Client: The target is the gamma subunit of bacterial dissimilatory sulfite reductase: MPTFEVHGKCYAVDEDGFLEEPTLWNEDVAKDFAESEAIADLSPDHWKVINYIRNYYLQFGIAPMIRKVCKETGFKLNEIYKLFPSGPAKGACKLAGLPKPTGCV

The starting minibinder is: SLEDRIVAVVEKYKAKGAVDAALLDKLVDVFKANRASKKEVKRIVRNVVRRFRKDPDYAQAISDALFVLEQDEEYFANN

Backbone model:
């Protein structure tokens, strides 16, 4: 059973490191998962992307398309990769506590 | 050919297990260095995405390279 252990906490994750129980997500989970992505601190720009993705997921049950994320946050794709080096799916969606996106992210 | 060079870049990063911003940046740089037109980039992206259909993370990186080039307001000015 895969787990992610950090700061004495243990999170159940899938084999790609995505949170197994999306309803357990909060901002502290995002901060803890950011360490696994070599992101030392979540800036306001990070939170803008994370919060948009999270709110979209809560409303629609799926991850937003990356073109939608760029349009609604005002970030270009290369700027999202600077914020999240693993990209929008493996980086931003993971920190937003989504299950691993399939297909078009 | 440019397509072959793009494939070689993807294969090199795949052999290292790397599918992050560095791969994206390298792909964009190769297209720009060859002054690839919009039509040529779209054709190559379509072909390479199909070639890497069993490796969706790497296929996504190729699609992302096209999107980055589309967002570069001056690069595709001649299309």
């Amino acid at each position: 059973m895969p787990t992610f252990e950090v700061h004495g906490k243990c999170y159940a994750v899938d084999e790609d490191g995505f949170l197994e129980e999306p309803t357990l997500w909060n901002e502290d989970v995002a901060k803890d998962f950011a360490e696994s992505e070599a992101i030392a601190d979540l800036s306001p720009d990070h939170w803008k992307v994370i919060n948009y993705i999270r709110n979209y997921y809560l409303q629609f049950g799926i991850a937003p398309m990356i073109r939608k994320v760029c349009k609604e946050t005002g970030f270009k794709l290369n700027e999202i990769y600077k914020l999240f080096p693993s990209g929008p799916a493996k980086g931003a969606c993971k920190l937003a506590g989504l299950p691993k996106p399939t297909g078009c992210v | 050919s440019l397509e072959d060079r793009i494939v070689a870049v993807v294969e090199k990063y795949k052999a290292k297990g790397a599918v992050d911003a560095a791969l994206l940046d390298k792909l964009v740089d190769v297209f720009k260095a060859n002054r690839a037109s919009k039509k040529e980039v779209k054709r190559i992206v379509r072909n390479v995405v199909r070639r890497f259909r069993k490796d969706p993370d790497y296929a996504q990186a190729i699609s992302d390279a096209l999107f980055v080039l589309e967002q570069d307001e001056e690069y595709f000015a001649n299309n």

Consultant: All the structures and binding outcomes here are computed predictions, not measurements.

Client: Binder Val68, in helix 4, rests against target Leu77 and Asn78. Is V68R better, worse or equivalent?

Consultant: Worse, by prediction, with no reliable placement on the target. A long, charged arginine probably fits poorly where a compact valine meets leucine.

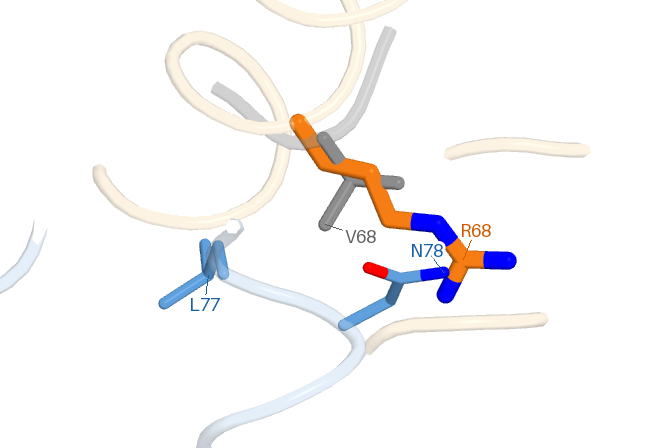
V68R beside target Leu77 and Asn78, with the old side chain gray, the new one orange and target residues blue. Each close-up shows one of several predicted models, with close polar atoms joined by dashes; the text follows the consensus of the predictions, so the two can differ.

Client: Binder Ala21, in helix 2, touches target Tyr81 and shares a backbone hydrogen bond with target Pro85. Should I worry about A21F?

Consultant: Yes, binding is predicted to worsen, and the docking is uncertain. Backbones this close may leave no room for a ring.

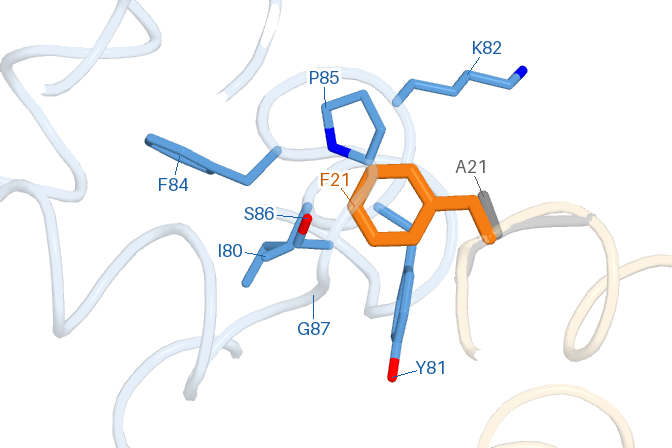
A21F overlaid on the earlier pose, near target Tyr81, Phe84 and Pro85.

Client: Binder Gln71, in helix 4, lies against target Lys76 and hydrogen-bonds to the backbone of target Leu77. How does Q71I affect affinity?

Consultant: Predicted affinity decreases, and no convincing complex emerges. Isoleucine's side chain cannot make that hydrogen bond, which is a plausible cause.

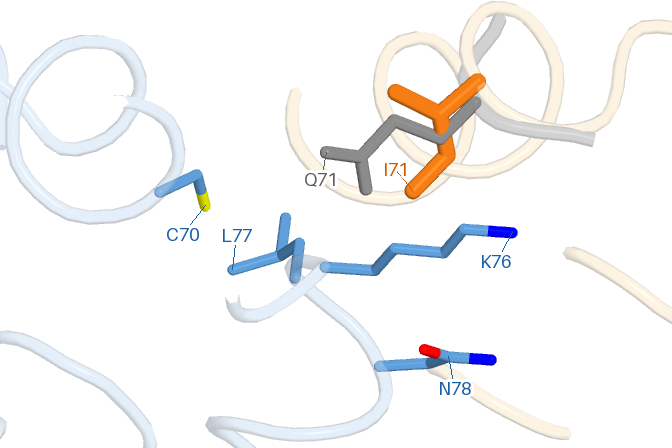
Q71I overlaid on the earlier pose, near target Lys76 and Leu77.

Client: Binder loop residue Asp20 grazes target Pro85. In helix 4, Asp57 and Glu70 form salt bridges with target Lys90 and Arg67 respectively, while Asp64 touches target Leu77 and hydrogen-bonds to target Tyr81. Do D20G, D57T, D64E and E70V together make the binder stickier?

Consultant: No, it is predicted to be less sticky, with its position unresolved. Removing the salt-bridging charges could contribute, but I can't single out one swap.

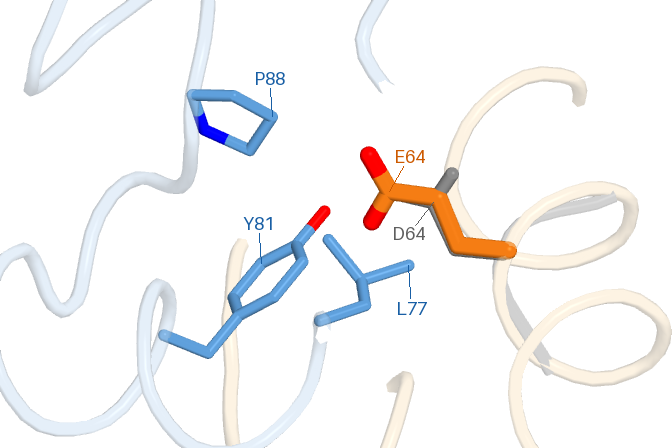
D64E overlaid on the earlier pose, near target Leu77, Tyr81 and Pro88.

Client: Take binder Asp64 alone, against target Leu77 and Tyr81. Is D64M better, worse or equivalent?

Consultant: A worse binder is predicted, without a dependable bound arrangement. Methionine offers hydrophobic surface but probably cannot replace aspartate's hydrogen bond to the tyrosine.

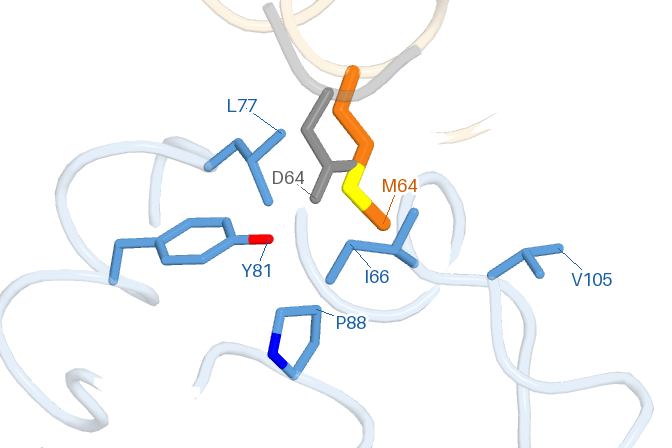
D64M among target Ile66, Leu77 and Tyr81.

Client: Binder Asp57 pairs with target Lys90. Should I worry about D57N?

Consultant: Yes, expect weaker binding. The new contacts are uncertain, but asparagine is similar in size and neutral, suggesting that the charge matters.

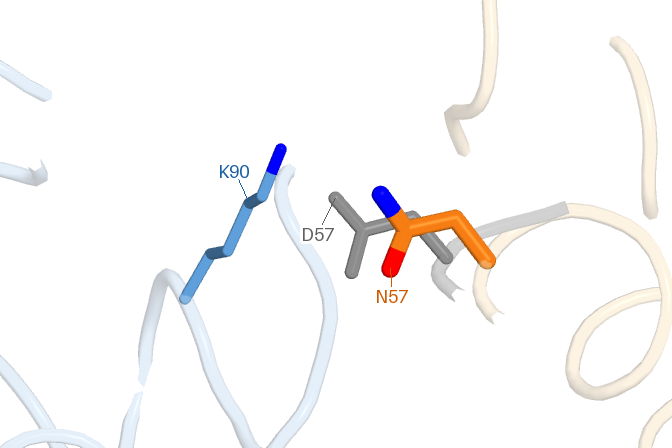
D57N beside target Lys90.

Client: Binder Phe67, in helix 4, nestles against target Ile66, Arg67, Cys70 and Leu77. What does F67W do to affinity?

Consultant: Computed affinity falls, and the binder finds no clear seat. Tryptophan may be too bulky for this patch. The starting design remains the current lead.

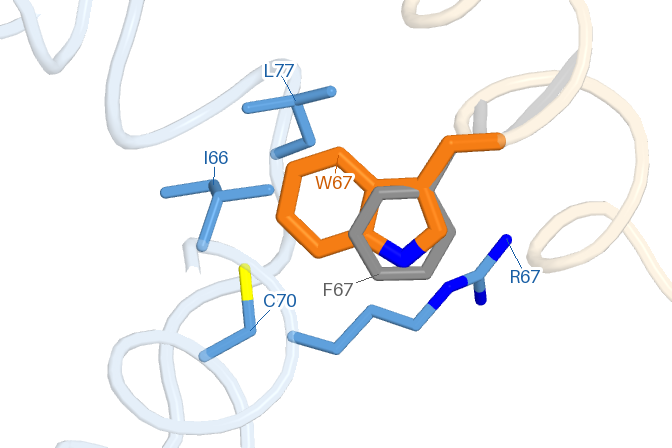
F67W overlaid on the earlier pose, among target Ile66, Arg67, Cys70 and Leu77.

Client: Binder Ala61, in helix 4, has no consistent target contact. Is A61V likely to make the binder stickier?

Consultant: Yes, it is predicted to be far stickier, and this becomes the current lead. Val61 only brushes target Tyr81. It may fill a little space by the ring, though so light a contact doesn't explain so large a gain.

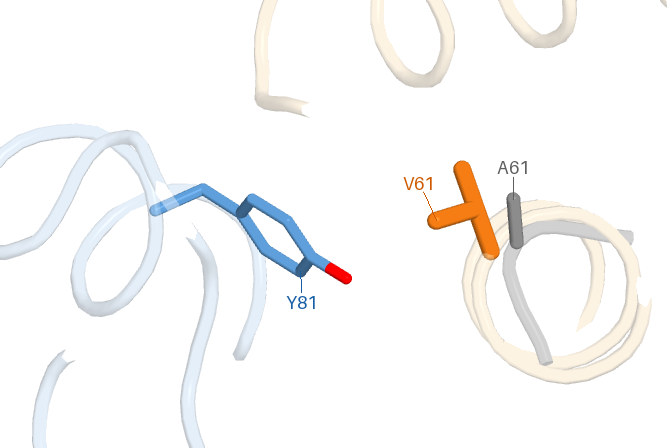
A61V beside target Tyr81.

Client: With Val61 carried forward, binder Asp64 still meets target Leu77 and hydrogen-bonds to target Tyr81. Is D64G better, worse or equivalent?

Consultant: Far worse, as modelled. Gly64 scarcely reaches the leucine, and the hydrogen bond disappears. Packing is also lost between binder Ala21 and target Pro85, and between binder Val68 and target Asn78. As with methionine, the missing bond is a likely cause, and glycine may loosen the helix too.

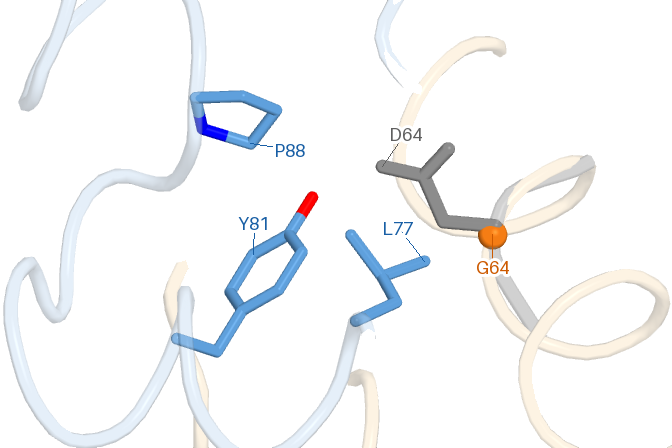
D64G near target Leu77, Tyr81 and Pro88.

Client: In the current lead, Asp20 skims target Tyr81, Pro85 and Ser86. Should I worry about D20I?

Consultant: No, predicted binding stays about the same. Ile20 settles against target Tyr81 and Ser86, and binder Val19 gains contact with target Pro85. The closer packing brings no clear benefit, so the swap isn't kept.

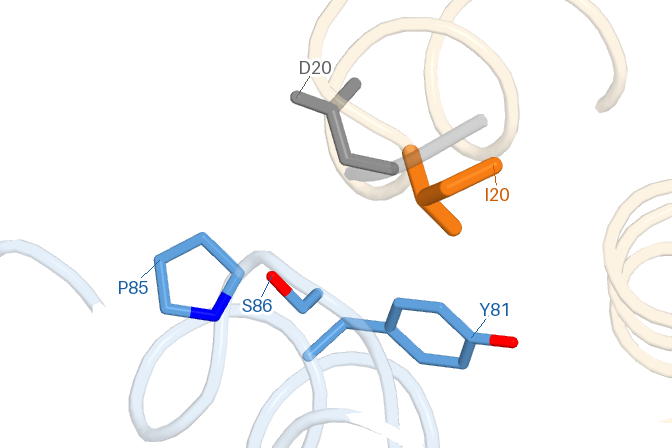
D20I beside target Tyr81, Pro85 and Ser86.

Client: Binder Val61 just reaches target Tyr81. How does V61Y affect affinity?

Consultant: Predicted affinity drops sharply. Tyr61 makes fuller contact with that target ring, but binder Ala21 loses its packing against target Pro85. The large side chain may push the neighboring surfaces apart where valine fits.

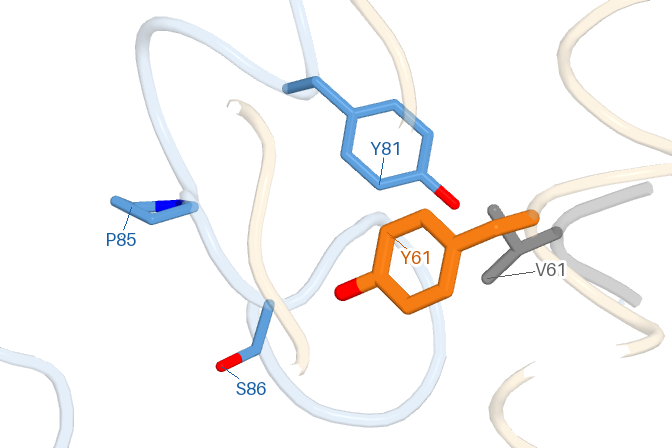
V61Y near target Tyr81, Pro85 and Ser86.

Client: Binder Phe67 still covers target Ile66, Arg67, Cys70 and Leu77. Is F67Y likely to be stickier?

Consultant: No, expect about the same binding, so the current lead stands. Tyr67 keeps target Arg67 and Leu77 but lets go of Ile66 and Cys70, suggesting that those latter contacts are less important.

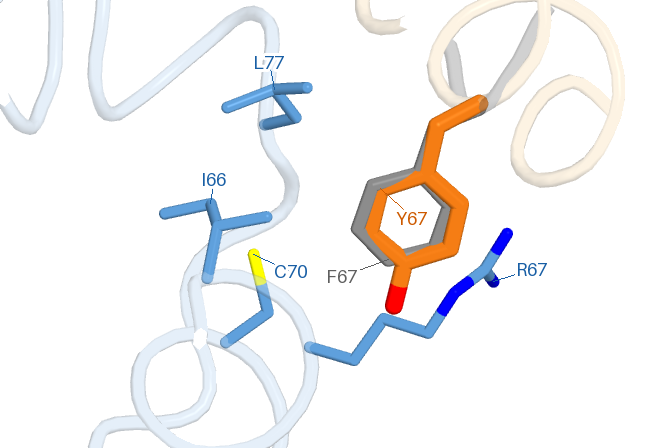
F67Y among target Ile66, Arg67, Cys70 and Leu77.

Client: Now combine F67Y, on that same patch, with V19L, E70D and Q71F. Binder loop residue Val19 grazes target Lys90, binder Glu70 pairs with target Arg67, and binder Gln71 meets target Lys76 and the Leu77 backbone. Better, worse or equivalent?

Consultant: Far worse by prediction, with no trustworthy placement. F67Y is tolerated alone, which points to the other swaps or the combination. Phe71 cannot form glutamine's hydrogen bond, and the shorter Asp70 may struggle to reach its partner.

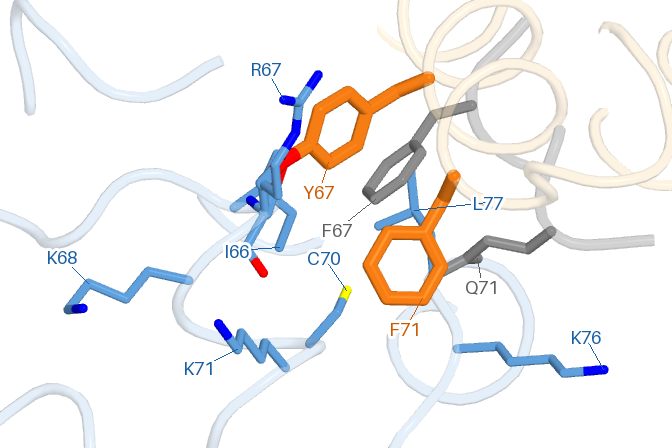
F67Y and Q71F near target Arg67, Cys70, Lys76 and Leu77.

Client: Back to binder Asp20, lightly touching target Tyr81, Pro85 and Ser86. Should I worry about D20F?

Consultant: No, it is predicted to enhance binding, and Phe20 joins Val61 in the current lead. The ring lies against target Ser86, while binder Val19 gains contact with target Pro85. It may cover this target loop better, but D20I brings the same Val19 contact without a gain, so the explanation is incomplete.

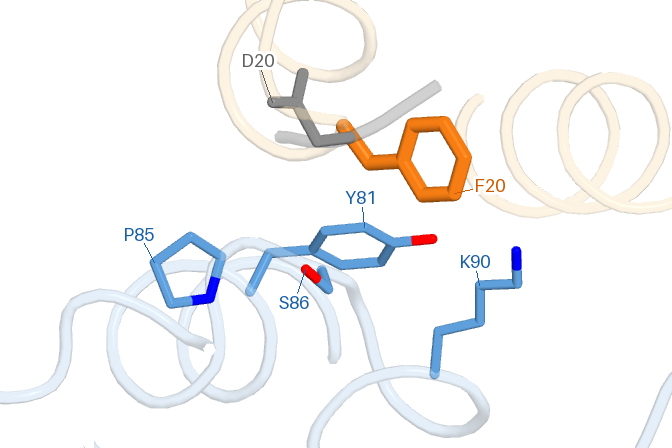
D20F near target Tyr81, Pro85, Ser86 and Lys90.

Client: Binder Val7, in helix 1, makes no lasting contact with the target. What is the effect of V7I on affinity?

Consultant: The predictions show no discernible effect. Ile7 also stays clear of the target, which probably explains why this conservative swap matters little. It isn't carried forward.

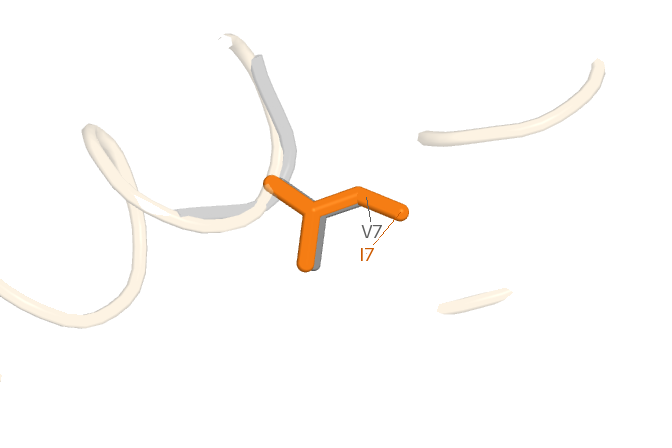
V7I, with no target residue close enough to draw.

Client: Binder Phe20 touches target Ser86, and binder Leu24, in helix 2, touches target Tyr81. In binder helix 4, Ser63 has no regular partner, while Phe67 meets target Ile66, Arg67 and Leu77. Do F20D, L24V, S63A and F67I together make it stickier?

Consultant: Yes, it is predicted to be stickier, and this becomes the current lead. The restored Asp20 skims target Tyr81, Pro85 and Ser86, and binder Val19 loses its packing against target Pro85. Val24 keeps target Tyr81, Ala63 gains target Val105, and Ile67 holds target Arg67 and Leu77. Alanine suits both a helix and a nonpolar neighbor, so it may help, but the gain belongs to the swaps as a group.

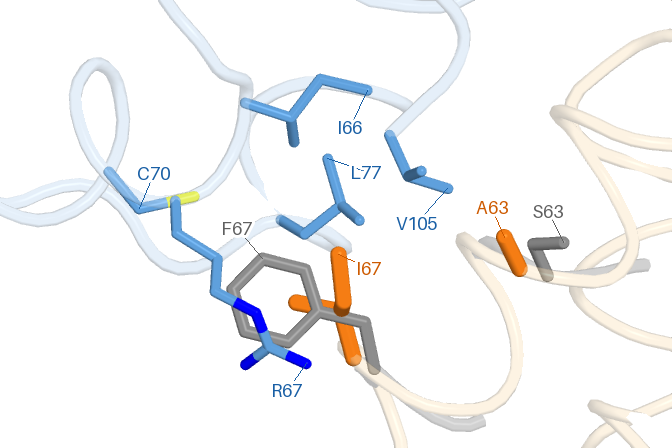
F67I and S63A near target Ile66, Arg67, Leu77 and Val105.

Client: Which design is best overall?

Consultant: That one, which is predicted to bind far better than the start and differs from it by L24V, A61V, S63A and F67I: SLEDRIVAVVEKYKAKGAVDAALVDKLVDVFKANRASKKEVKRIVRNVVRRFRKDPDYAQVIADALIVLEQDEEYFANN

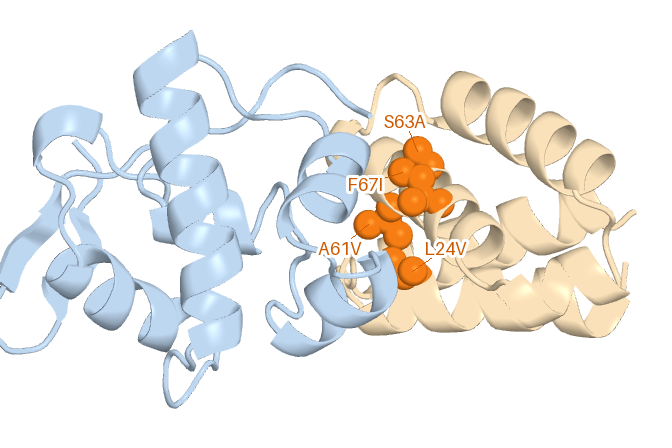
The whole final complex, with the target pale blue, the binder pale orange and side chains that differ from the start as orange spheres.

Client: So what does this target want from a binder?

Consultant: The predictions favor compact nonpolar side chains around target Tyr81: binder Ala21, whose backbone bonds to target Pro85, valine or leucine at 24, and valine at 61. Along binder helix 4, Ala63 meets target Val105, Val68 meets target Leu77 and Asn78, and Ile67 covers target Arg67 and Leu77, where phenylalanine or tyrosine also serves.

They also favor keeping the polar partners: binder Asp57 with target Lys90 and Lys100, binder Asp64 with target Tyr81, and binder Gln71 with the target Leu77 backbone. Binder Glu70 pairs with target Arg67, and binder Gln60 bonds to the target Val105 backbone, though no design isolates either. Binder position 20 is more permissive, with phenylalanine helping in one setting.

They disfavor large rings at binder positions 21 and 61, tryptophan at 67, arginine at 68, and swaps that remove the charge at 57 or the hydrogen bonds at 64 and 71.